Substitutions in a nanobody against a DUF2577 family protein

The surface this nanobody covers is a patch of strands and adjoining loops on a DUF2577 family protein from Bacillota. The strands present isoleucines, a leucine and a proline among polar and charged residues, while the loops add a lysine, an aspartate and a phenylalanine.

The target sequence, which may be one domain of the protein: MAKLLDQIQNIIESYLEAKKLTESIVGTIEKTNPLIVKIDSKLPIDEDFIHVPSSIKIDSDDIGEKLLLLRVQNGQLFVVLDKY

The starting binder sequence: QVQLQESGGGLVMTGGSLRLSCAVSGRTSDIAGMAWFRQAPGKEREFVSGMRWNNDKTYSADSVKDRFTISRDKTKNTVYLQMNSLKPEDTAVYYCAATVRGIPIDSSDEEYYEYWGQGTQVTVSS

Predicted starting complex, target first:
């Protein structure tokens, strides 16, 4: 019985992780033109997967600065919410 | 989960052409990019060509960029590698790989790819 409960919990945890549910993530601007933002300390995200609202300006002076991102579409799109 | 199966390898003469196929199945909506890698005997596995799943952008290693073309057929969930003007140094096992992460198109590090096929042998003879 305890073994079954552990197995069910592991399946649920794996399922939730794989769903890549919407959440906020902090990223660091690695490069501009093209925009590349690093998340999880080492994963670069290409600008094709980043949406920057027209109200937010990012240029080369911002390299090394942080962005607050919203992960949506099962991790396939990151929306910039604000400079951090 | 994503499953990948390569096919189309074989023996070909120098200067010949070959088209590799990679059948993609499973949770294909999670894919952000696909790539071909190759491993020659005694060498490290190396990036050959990749494509972005959402806009079909492609990038190829300098050593093959004028000879190899990556493409896909959206209706068959199949990725292709068209290899032209083959040379003996192209002899390798060719692997299809997929990533679910939105990495830059020119990211050639194999650690960014979560799913791998079993490989298909390409042999180019003189």
């Amino acid at each position: 019985m305890a073994k079954l409960l552990d197995q069910i919990q592991n399946i649920i945890e794996s399922y939730l992780e794989a769903k890549k549910l919407t959440e906020s993530i902090v990223g660091t601007i690695e490069k501009t033109n093209p925009l590349i933002v690093k998340i999880d300390s080492k994963l670069p995200i290409d600008e094709d997967f980043i949406h920057v609202p027209s109200s937010i300006k990012i240029d080369s002076d911002d390299i090394g600065e942080k962005l607050l991102l919203l992960r949506v579409q099962n991790g396939q799109l990151f929306v910039v919410l604000d400079k951090y | 989960q994503v499953q990948l199966q390569e096919s189309g390898g074989g023996l070909v003469m120098t200067g010949g052409s070959l088209r590799l196929s990679c059948a993609v199945s499973g949770r294909t909506s999670d894919i952000a990019g696909m790539a071909w890698f190759r491993q020659a005997p005694g060498k490290e596995r190396e990036f050959v060509s990749g494509m972005r799943w959402n806009n079909d952008k492609t990038y190829s290693a300098d050593s093959v960029k004028d000879r190899f073309t990556i493409s896909r057929d959206k209706t068959k969930n199949t990725v292709y590698l068209q290899m032209n003007s083959l040379k003996p140094e192209d002899t390798a096992v060719y692997y299809c790989a997929a990533t679910v992460r939105g990495i830059p198109i020119d990211s050639s590090d194999e650690e960014y790819y979560e799913y791998w096929g079993q490989g298909t042998q390409v042999t180019v003879s003189s």

All structures and effects on binding described here come from computational prediction, not from laboratory measurement. Numbering is sequential along each chain and follows no antibody scheme. Every substitution is in the binder, whose recognition loops are CDR1, CDR2 and CDR3. Each variant is built on, and compared with, the best design so far, called the reference.

Variant 1. The starting design has no reliable placement on the target, so G102 in CDR3 has no assignable contacts. Is G to E at position 102 predicted to be affinity-enhancing, affinity-reducing or affinity-neutral? Result: Affinity-reducing in the prediction, and the starting design remains the reference. The variant cannot be placed reliably either, so contacts offer no explanation.

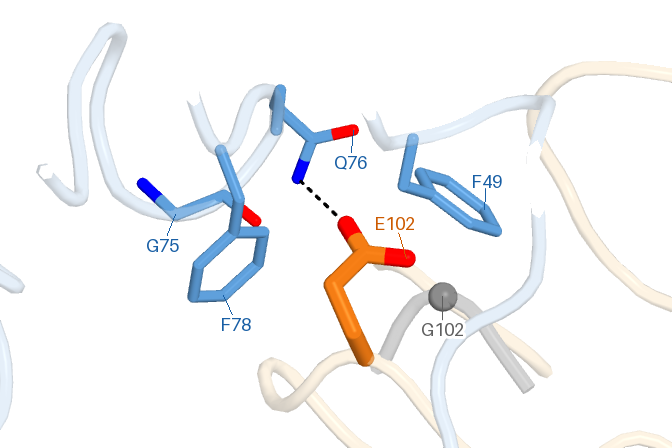
G to E at position 102, with the old side chain gray, the new one orange, and target F49, G75, Q76 and F78 blue. Dashes in these pictures mark polar contacts in a single prediction; some don't hold up in repeat predictions, and the text doesn't count them.

Variant 2. Y112, also in CDR3, likewise has no assignable partner. With Y to L at position 112, does the variant retain, exceed or fall short of the reference's predicted binding? Result: It is predicted to exceed it, and becomes the reference. The binder now takes a definite position, with L112 against target P44. A compact aliphatic side chain may fit that nonpolar ring better than tyrosine does.

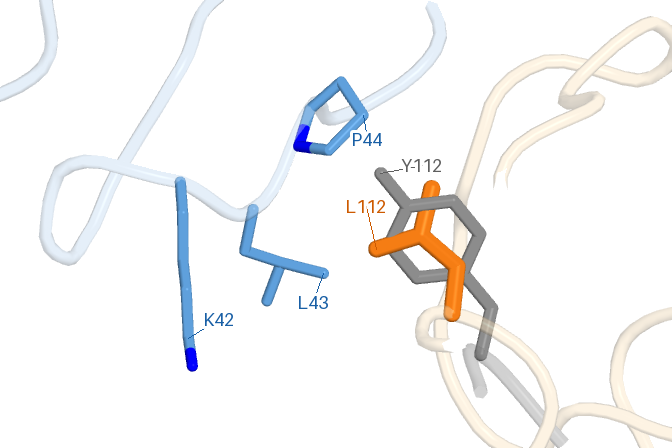
Y to L at position 112, with target K42, L43 and P44.

Variant 3. A32 in CDR1 makes no consistent contact with the target. Does A to L at position 32 improve or worsen predicted binding? Result: It improves it in the model and is carried forward. L32 rests against target F49 and Q76, probably because leucine reaches an aromatic surface that alanine's methyl group covers poorly.

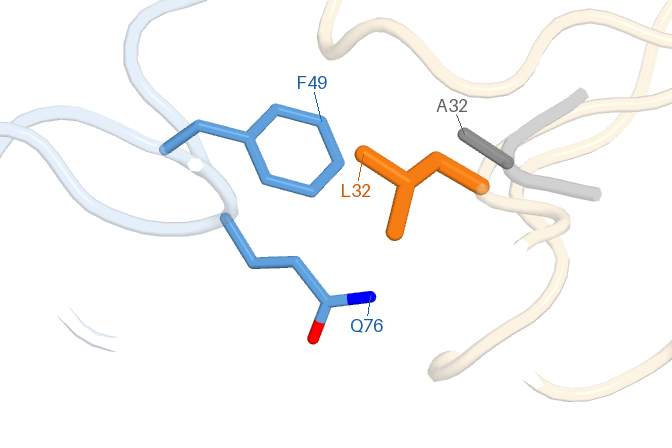
A to L at position 32, with target F49 and Q76.

Variant 4. In CDR3, R101 lies against target L43, and G102 shares a main-chain hydrogen bond with the backbone of target D46. Do R to D at position 101 and G to D at position 102 improve predicted binding, or are they a liability? Result: The pair is a large predicted liability and is dropped. D101 still touches target L43 and forms a salt bridge with target K20, to which the backbone of binder V100 also bonds. D102 keeps the main-chain bond and meets target I45 and F49. However, binder L32 loses target F49, and binder R52 stops packing against target D46. The new contacts may displace better ones, and added negative charge may sit badly near the target's aspartates.

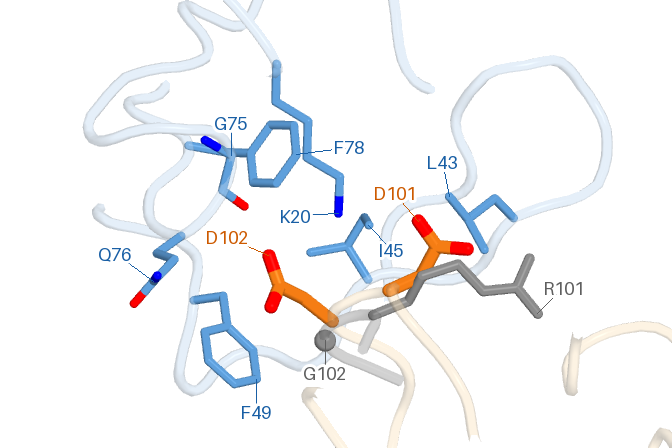
R to D at position 101 and G to D at position 102, with target residues including K20, L43, I45 and F49.

Variant 5. P104 in CDR3 nestles against target I36, P44 and D46. Is predicted binding diminished by P to R at position 104? Result: Yes, it is predicted to be greatly diminished, and proline stays. The binder can no longer be placed with confidence. Proline probably supplies both a compact nonpolar surface and a restrained loop, and a long, charged arginine offers neither.

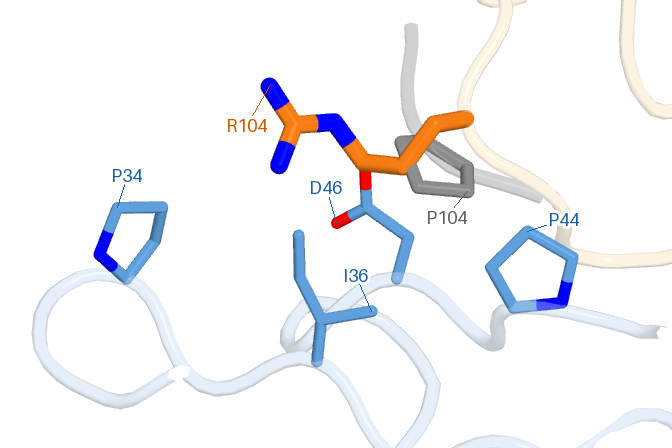
P to R at position 104, with target P34, I36, P44 and D46.

Variant 6. Binder L32 touches target F49 and Q76, while P104 touches target I36, P44 and D46. Do L to A at position 32 and P to W at position 104 together enhance predicted affinity, reduce it or leave it alone? Result: They sharply reduce computed affinity, and neither is kept. No dependable arrangement of the complex emerges. Alanine undoes the gain of variant 3 and tryptophan may be too bulky, but their shares of the loss cannot be separated.

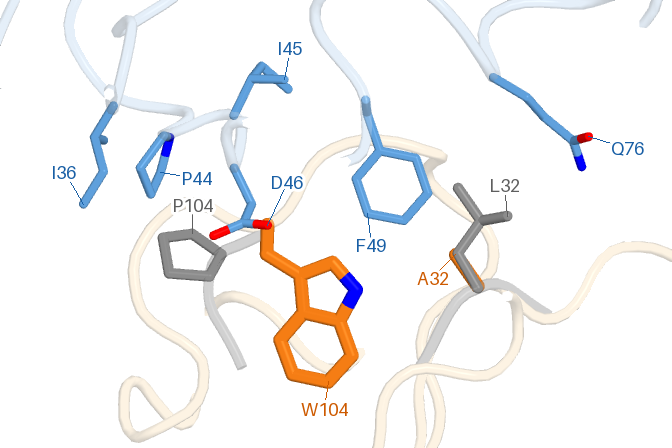
L to A at position 32 and P to W at position 104, overlaid on the reference's pose, with target I36, P44, I45, D46, F49 and Q76.

Variant 7. In CDR1, D30 only grazes target Q76, and L32 lies against target F49 and Q76. With D to N at position 30 and L to I at position 32, does predicted binding match, exceed or fall short of the reference's? Result: It is predicted to fall short, so the reference stands. N30 has no lasting contact, and I32 keeps target F49 but not Q76. Isoleucine branches closer to the backbone and may not span the same surface, although the change at position 30 could also matter.

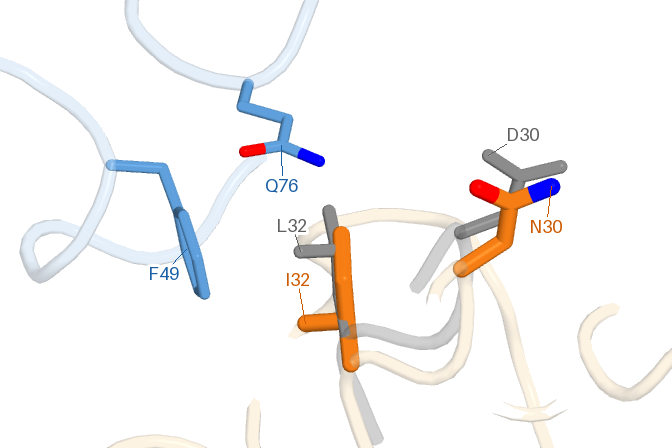
D to N at position 30 and L to I at position 32, with target F49 and Q76.

Variant 8. V100 in CDR3 has no regular partner on the target. Can you tell whether V to T at position 100 improves or worsens predicted binding? Result: Neither; it looks neutral in the model, and the reference is unchanged. T100 forms a hydrogen bond with target K20. Such a bond may do little more than replace those that both groups would make with water.

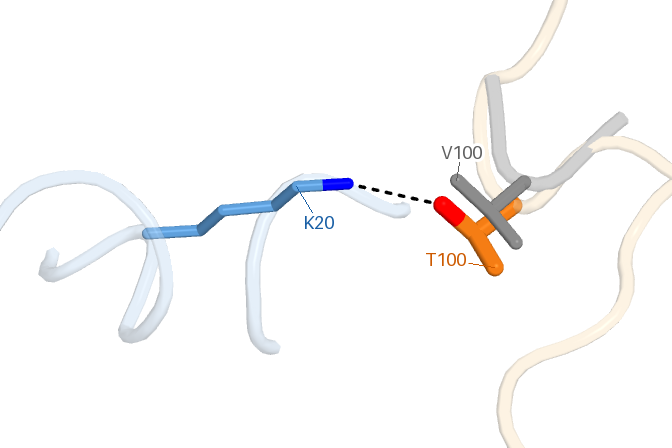
V to T at position 100, with target K20.

Variant 9. G102 bonds to the backbone of target D46, and P104 sits against target I36, P44 and D46. Are G to R at position 102 and P to L at position 104 a predicted improvement or a liability? Result: They are a severe predicted liability and are discarded. The binder loses its well-defined placement. Glycine permits unusual backbone angles and proline restricts them, so replacing both may alter the shape of CDR3.

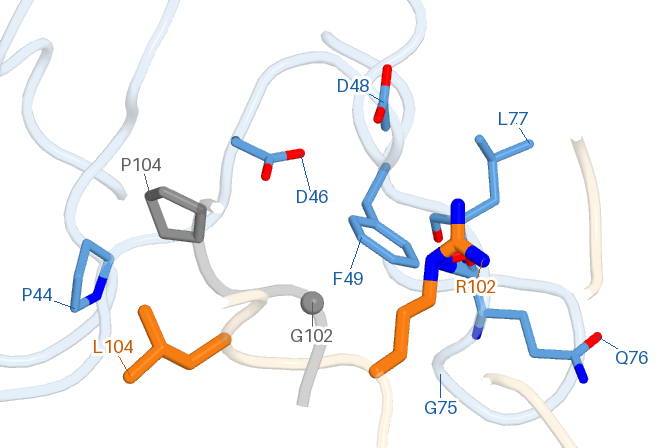
G to R at position 102 and P to L at position 104, with target residues including P44, D46, D48, F49 and Q76.

Variant 10. M34 in CDR1 does not consistently touch the target, while R101 leans on target L43. Is predicted binding diminished by M to I at position 34 with R to L at position 101? Result: No; it is predicted to be enhanced, and both enter the reference. I34 still has no stable contact, and L101 lies against target L43. The backbones of binder D30 and V100 gain hydrogen bonds to target Q76, while binder R52 stops packing against target D46. Leucine may suit its nonpolar neighbour better than arginine does, or I34 may adjust CDR1 from within; neither is tested alone.

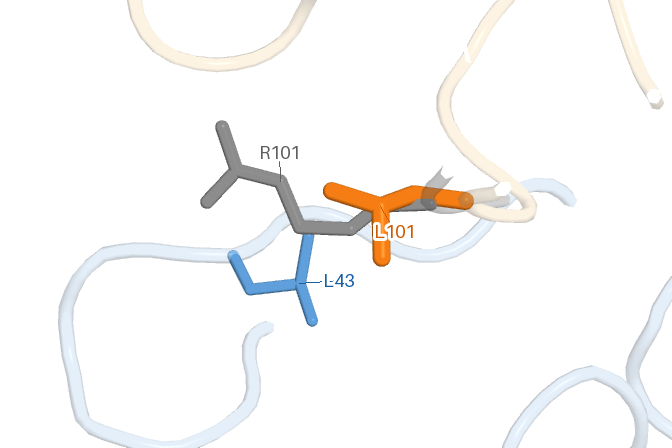
R to L at position 101, with target L43.

Variant 11. R52 in CDR2 forms salt bridges with target D46 and D48 and rests on target F49. How would you class R to L at position 52: predicted to enhance affinity, reduce it or be neutral? Result: It is predicted to reduce affinity strongly, so arginine stays. L52 touches target D48 and F49, and binder N55 gains a hydrogen bond to target D48. The salt bridges from position 52 are gone, as are the backbone bonds from D30 and V100 to target Q76. This acidic spot appears to need a positive partner, which leucine cannot be.

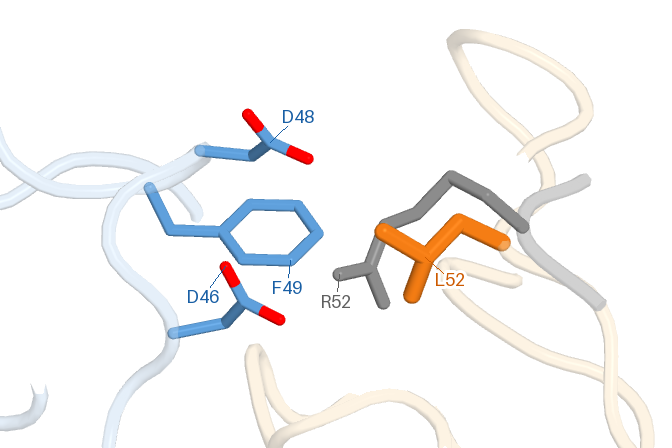
R to L at position 52, with target D46, D48 and F49.

Variant 12. Binder L32 contacts target F49 and Q76. With L to M at position 32, does the variant keep, surpass or fall short of the reference's predicted binding? Result: It falls far short in the prediction and is set aside. M32 touches the same target residues, and binder R52 regains packing against target D46, but D30 and V100 lose their backbone bonds to target Q76. The longer, more flexible methionine may seat the loops differently even though its own partners are unchanged.

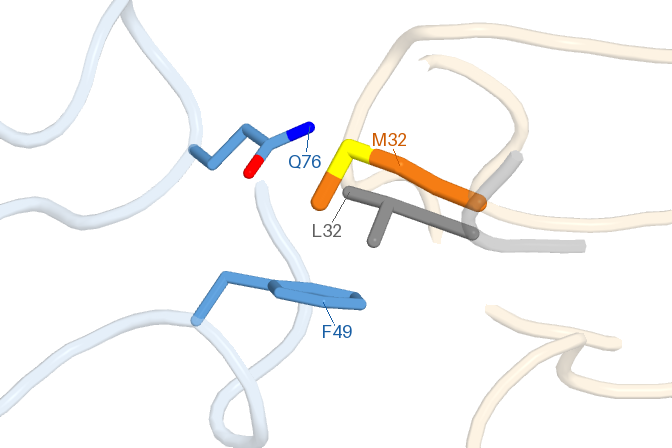
L to M at position 32, with target F49 and Q76.

Variant 13. G102 pairs with target D46, main chain to main chain. Does G to I at position 102 make predicted binding better or worse? Result: Much worse in the model, and glycine is retained. No trustworthy placement remains. Every variant so far that puts a side chain here, whether acidic, basic or nonpolar, has fared worse, which suggests that glycine's small size or backbone freedom helps the loop lie along the target strand.

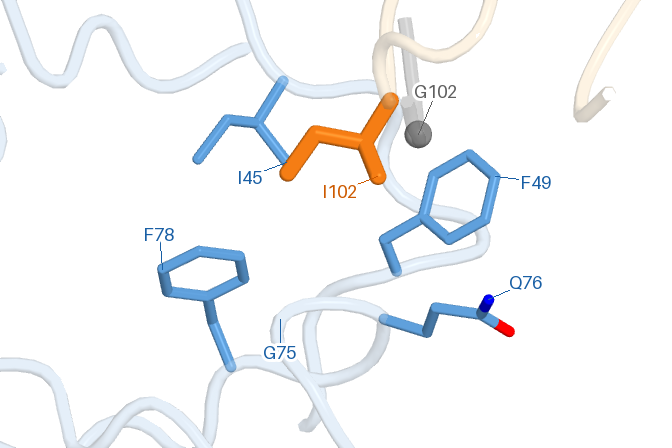
G to I at position 102, with target I45, F49, G75, Q76 and F78.

Variant 14. Neither N54 in CDR2 nor E114 in CDR3 holds a persistent target contact. Do N to K at position 54 and E to L at position 114 help predicted binding, or are they a liability? Result: They are a predicted liability and are not kept. K54 forms a hydrogen bond with the backbone of target D48, while L114 finds no partner. Binder R52 adds packing against target D46 and D48, but the backbone bonds from D30 and V100 to target Q76 disappear. Closer contact at CDR2 may come at the expense of the other loops.

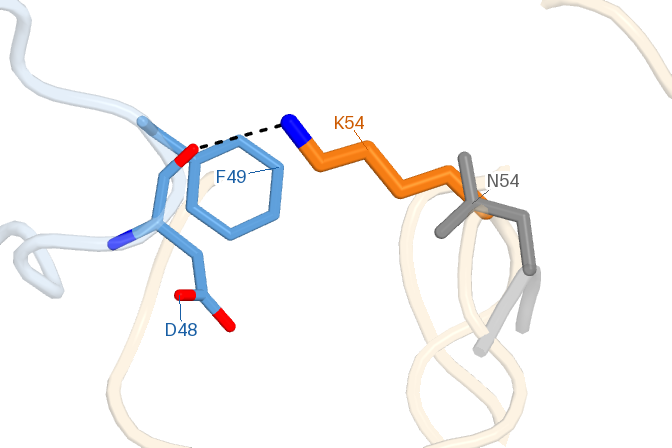
N to K at position 54, with target D48 and F49.

Variant 15. In the reference, L32 spans target F49 and Q76. Is predicted binding diminished by L to S at position 32? Result: Yes, computed binding is greatly diminished, and leucine stays. S32 touches target F49 but not Q76, and binder R52 adds packing against target D48. A small polar side chain probably buries too little of the phenylalanine ring.

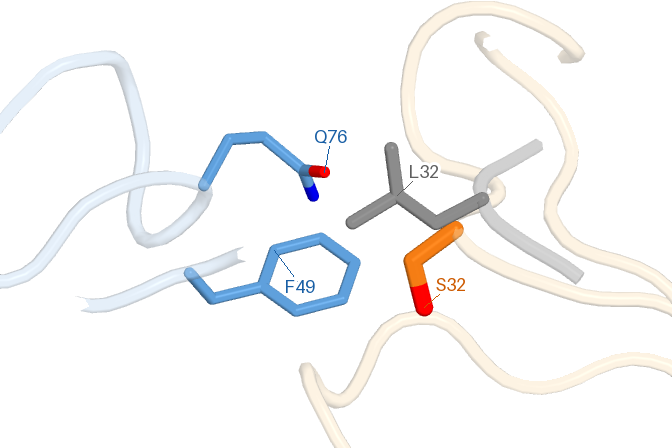
L to S at position 32, with target F49 and Q76.

Variant 16. L32 meets target F49 and Q76, whereas N54 has no settled contact. In the prediction, is L to A at position 32 combined with N to I at position 54 affinity-enhancing, affinity-reducing or neutral? Result: Strongly affinity-reducing as modelled, so the reference holds. A32 and I54 touch target F49, while binder R52 gains packing and N55 a hydrogen bond with target D48. Target Q76 loses its contact with binder position 32 and its bond from the V100 backbone. A nonpolar group in CDR2 apparently does not make up for the missing leucine.

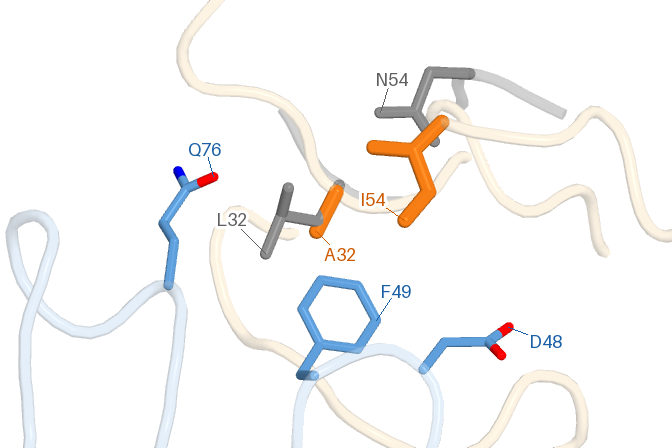
L to A at position 32 and N to I at position 54, with target D48, F49 and Q76.

Variant 17. I105 in CDR3 just brushes target D46. With I to V at position 105, does predicted binding equal, exceed or fall short of the reference's? Result: It is predicted to fall short, and isoleucine remains. V105 has no consistent contact, binder I103 now meets target P44, and D30 and V100 lose their backbone bonds to target Q76. That removing one carbon has such distant effects suggests that I105 supports the loop's shape.

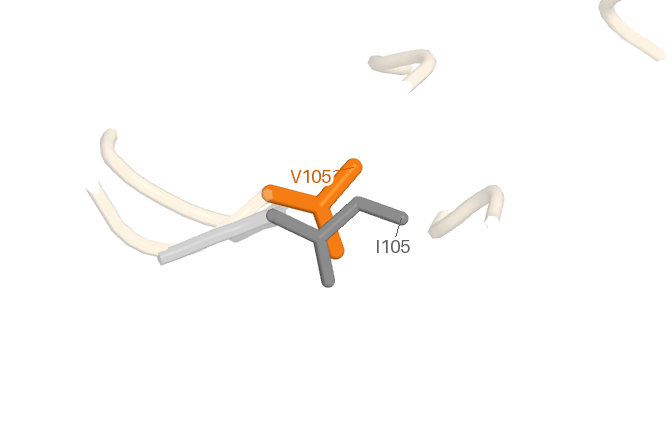
I to V at position 105, with no target residue near enough to be drawn.

Variant 18. D56 in CDR2 has no stable target contact, and the backbone of V100 bonds to target Q76. Would you expect D to P at position 56 with V to T at position 100 to improve or worsen binding? Result: They improve predicted binding, and both are carried forward. P56 gains no contact and T100 keeps the backbone bond, so the contacts do not explain the gain. Proline might stiffen CDR2 or remove an unhelpful negative charge. Threonine's neutrality in variant 8 points toward position 56, but that comparison uses a different reference, so the credit remains uncertain.

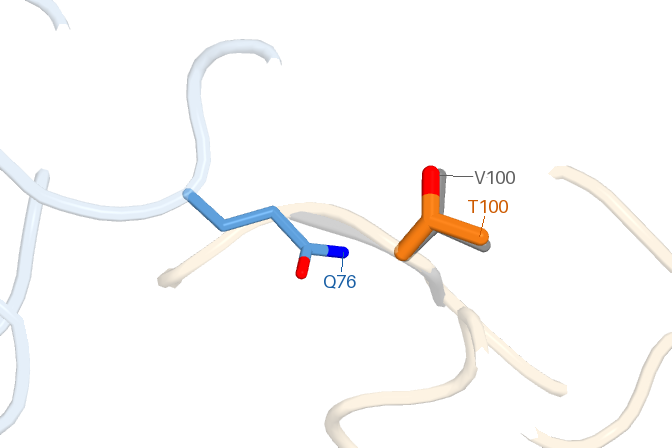
V to T at position 100, with target Q76.

Variant 19. E114 in CDR3 makes no sustained contact with the target. Does E to Q at position 114 improve predicted binding, or is it a liability? Result: Neither; it is predicted to be neutral and is not adopted. Q114 also lacks a target partner, so the negative charge here probably matters little.

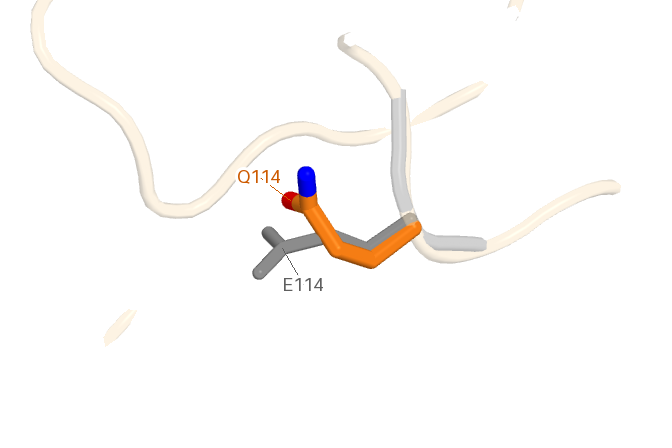
E to Q at position 114, with no target residue close enough to show.

The best design overall is variant 18, which is predicted to bind far better than the start, with moderate confidence in its modelled interface. It carries A to L at position 32, M to I at position 34, D to P at position 56, V to T at position 100, R to L at position 101 and Y to L at position 112.

Its sequence: QVQLQESGGGLVMTGGSLRLSCAVSGRTSDILGIAWFRQAPGKEREFVSGMRWNNPKTYSADSVKDRFTISRDKTKNTVYLQMNSLKPEDTAVYYCAATTLGIPIDSSDEELYEYWGQGTQVTVSS

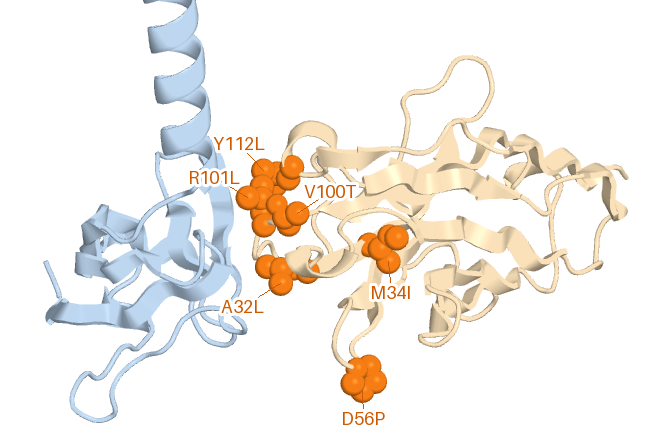
The whole final complex, with the target pale blue, the binder pale orange and the side chains that differ from the start as orange spheres.

What, then, does this target want from a binder? For its nonpolar surfaces, the predictions favor leucine at position 32 against target F49 and Q76, leucine at 112 against target P44, and proline at 104 against target I36 and P44. Leucine at 101, on target L43, is favored in company with I34, as P56 is in company with T100. For the acidic spot, they favor arginine at 52, bridging target D46 and D48; binder K57 also forms a salt bridge with target D48, though it is never varied. The binder's main chain matters too, with glycine at 102 bonding to the backbone of target D46, and positions 30 and 100 bonding to target Q76.

The predictions argue against a side chain at 102, replacing the proline at 104, removing the charge at 52, shortening I105, or exchanging L32 for something smaller or even for methionine. They also give no automatic reward for a new hydrogen bond or salt bridge, and favor close-fitting nonpolar additions that leave the main contacts in place.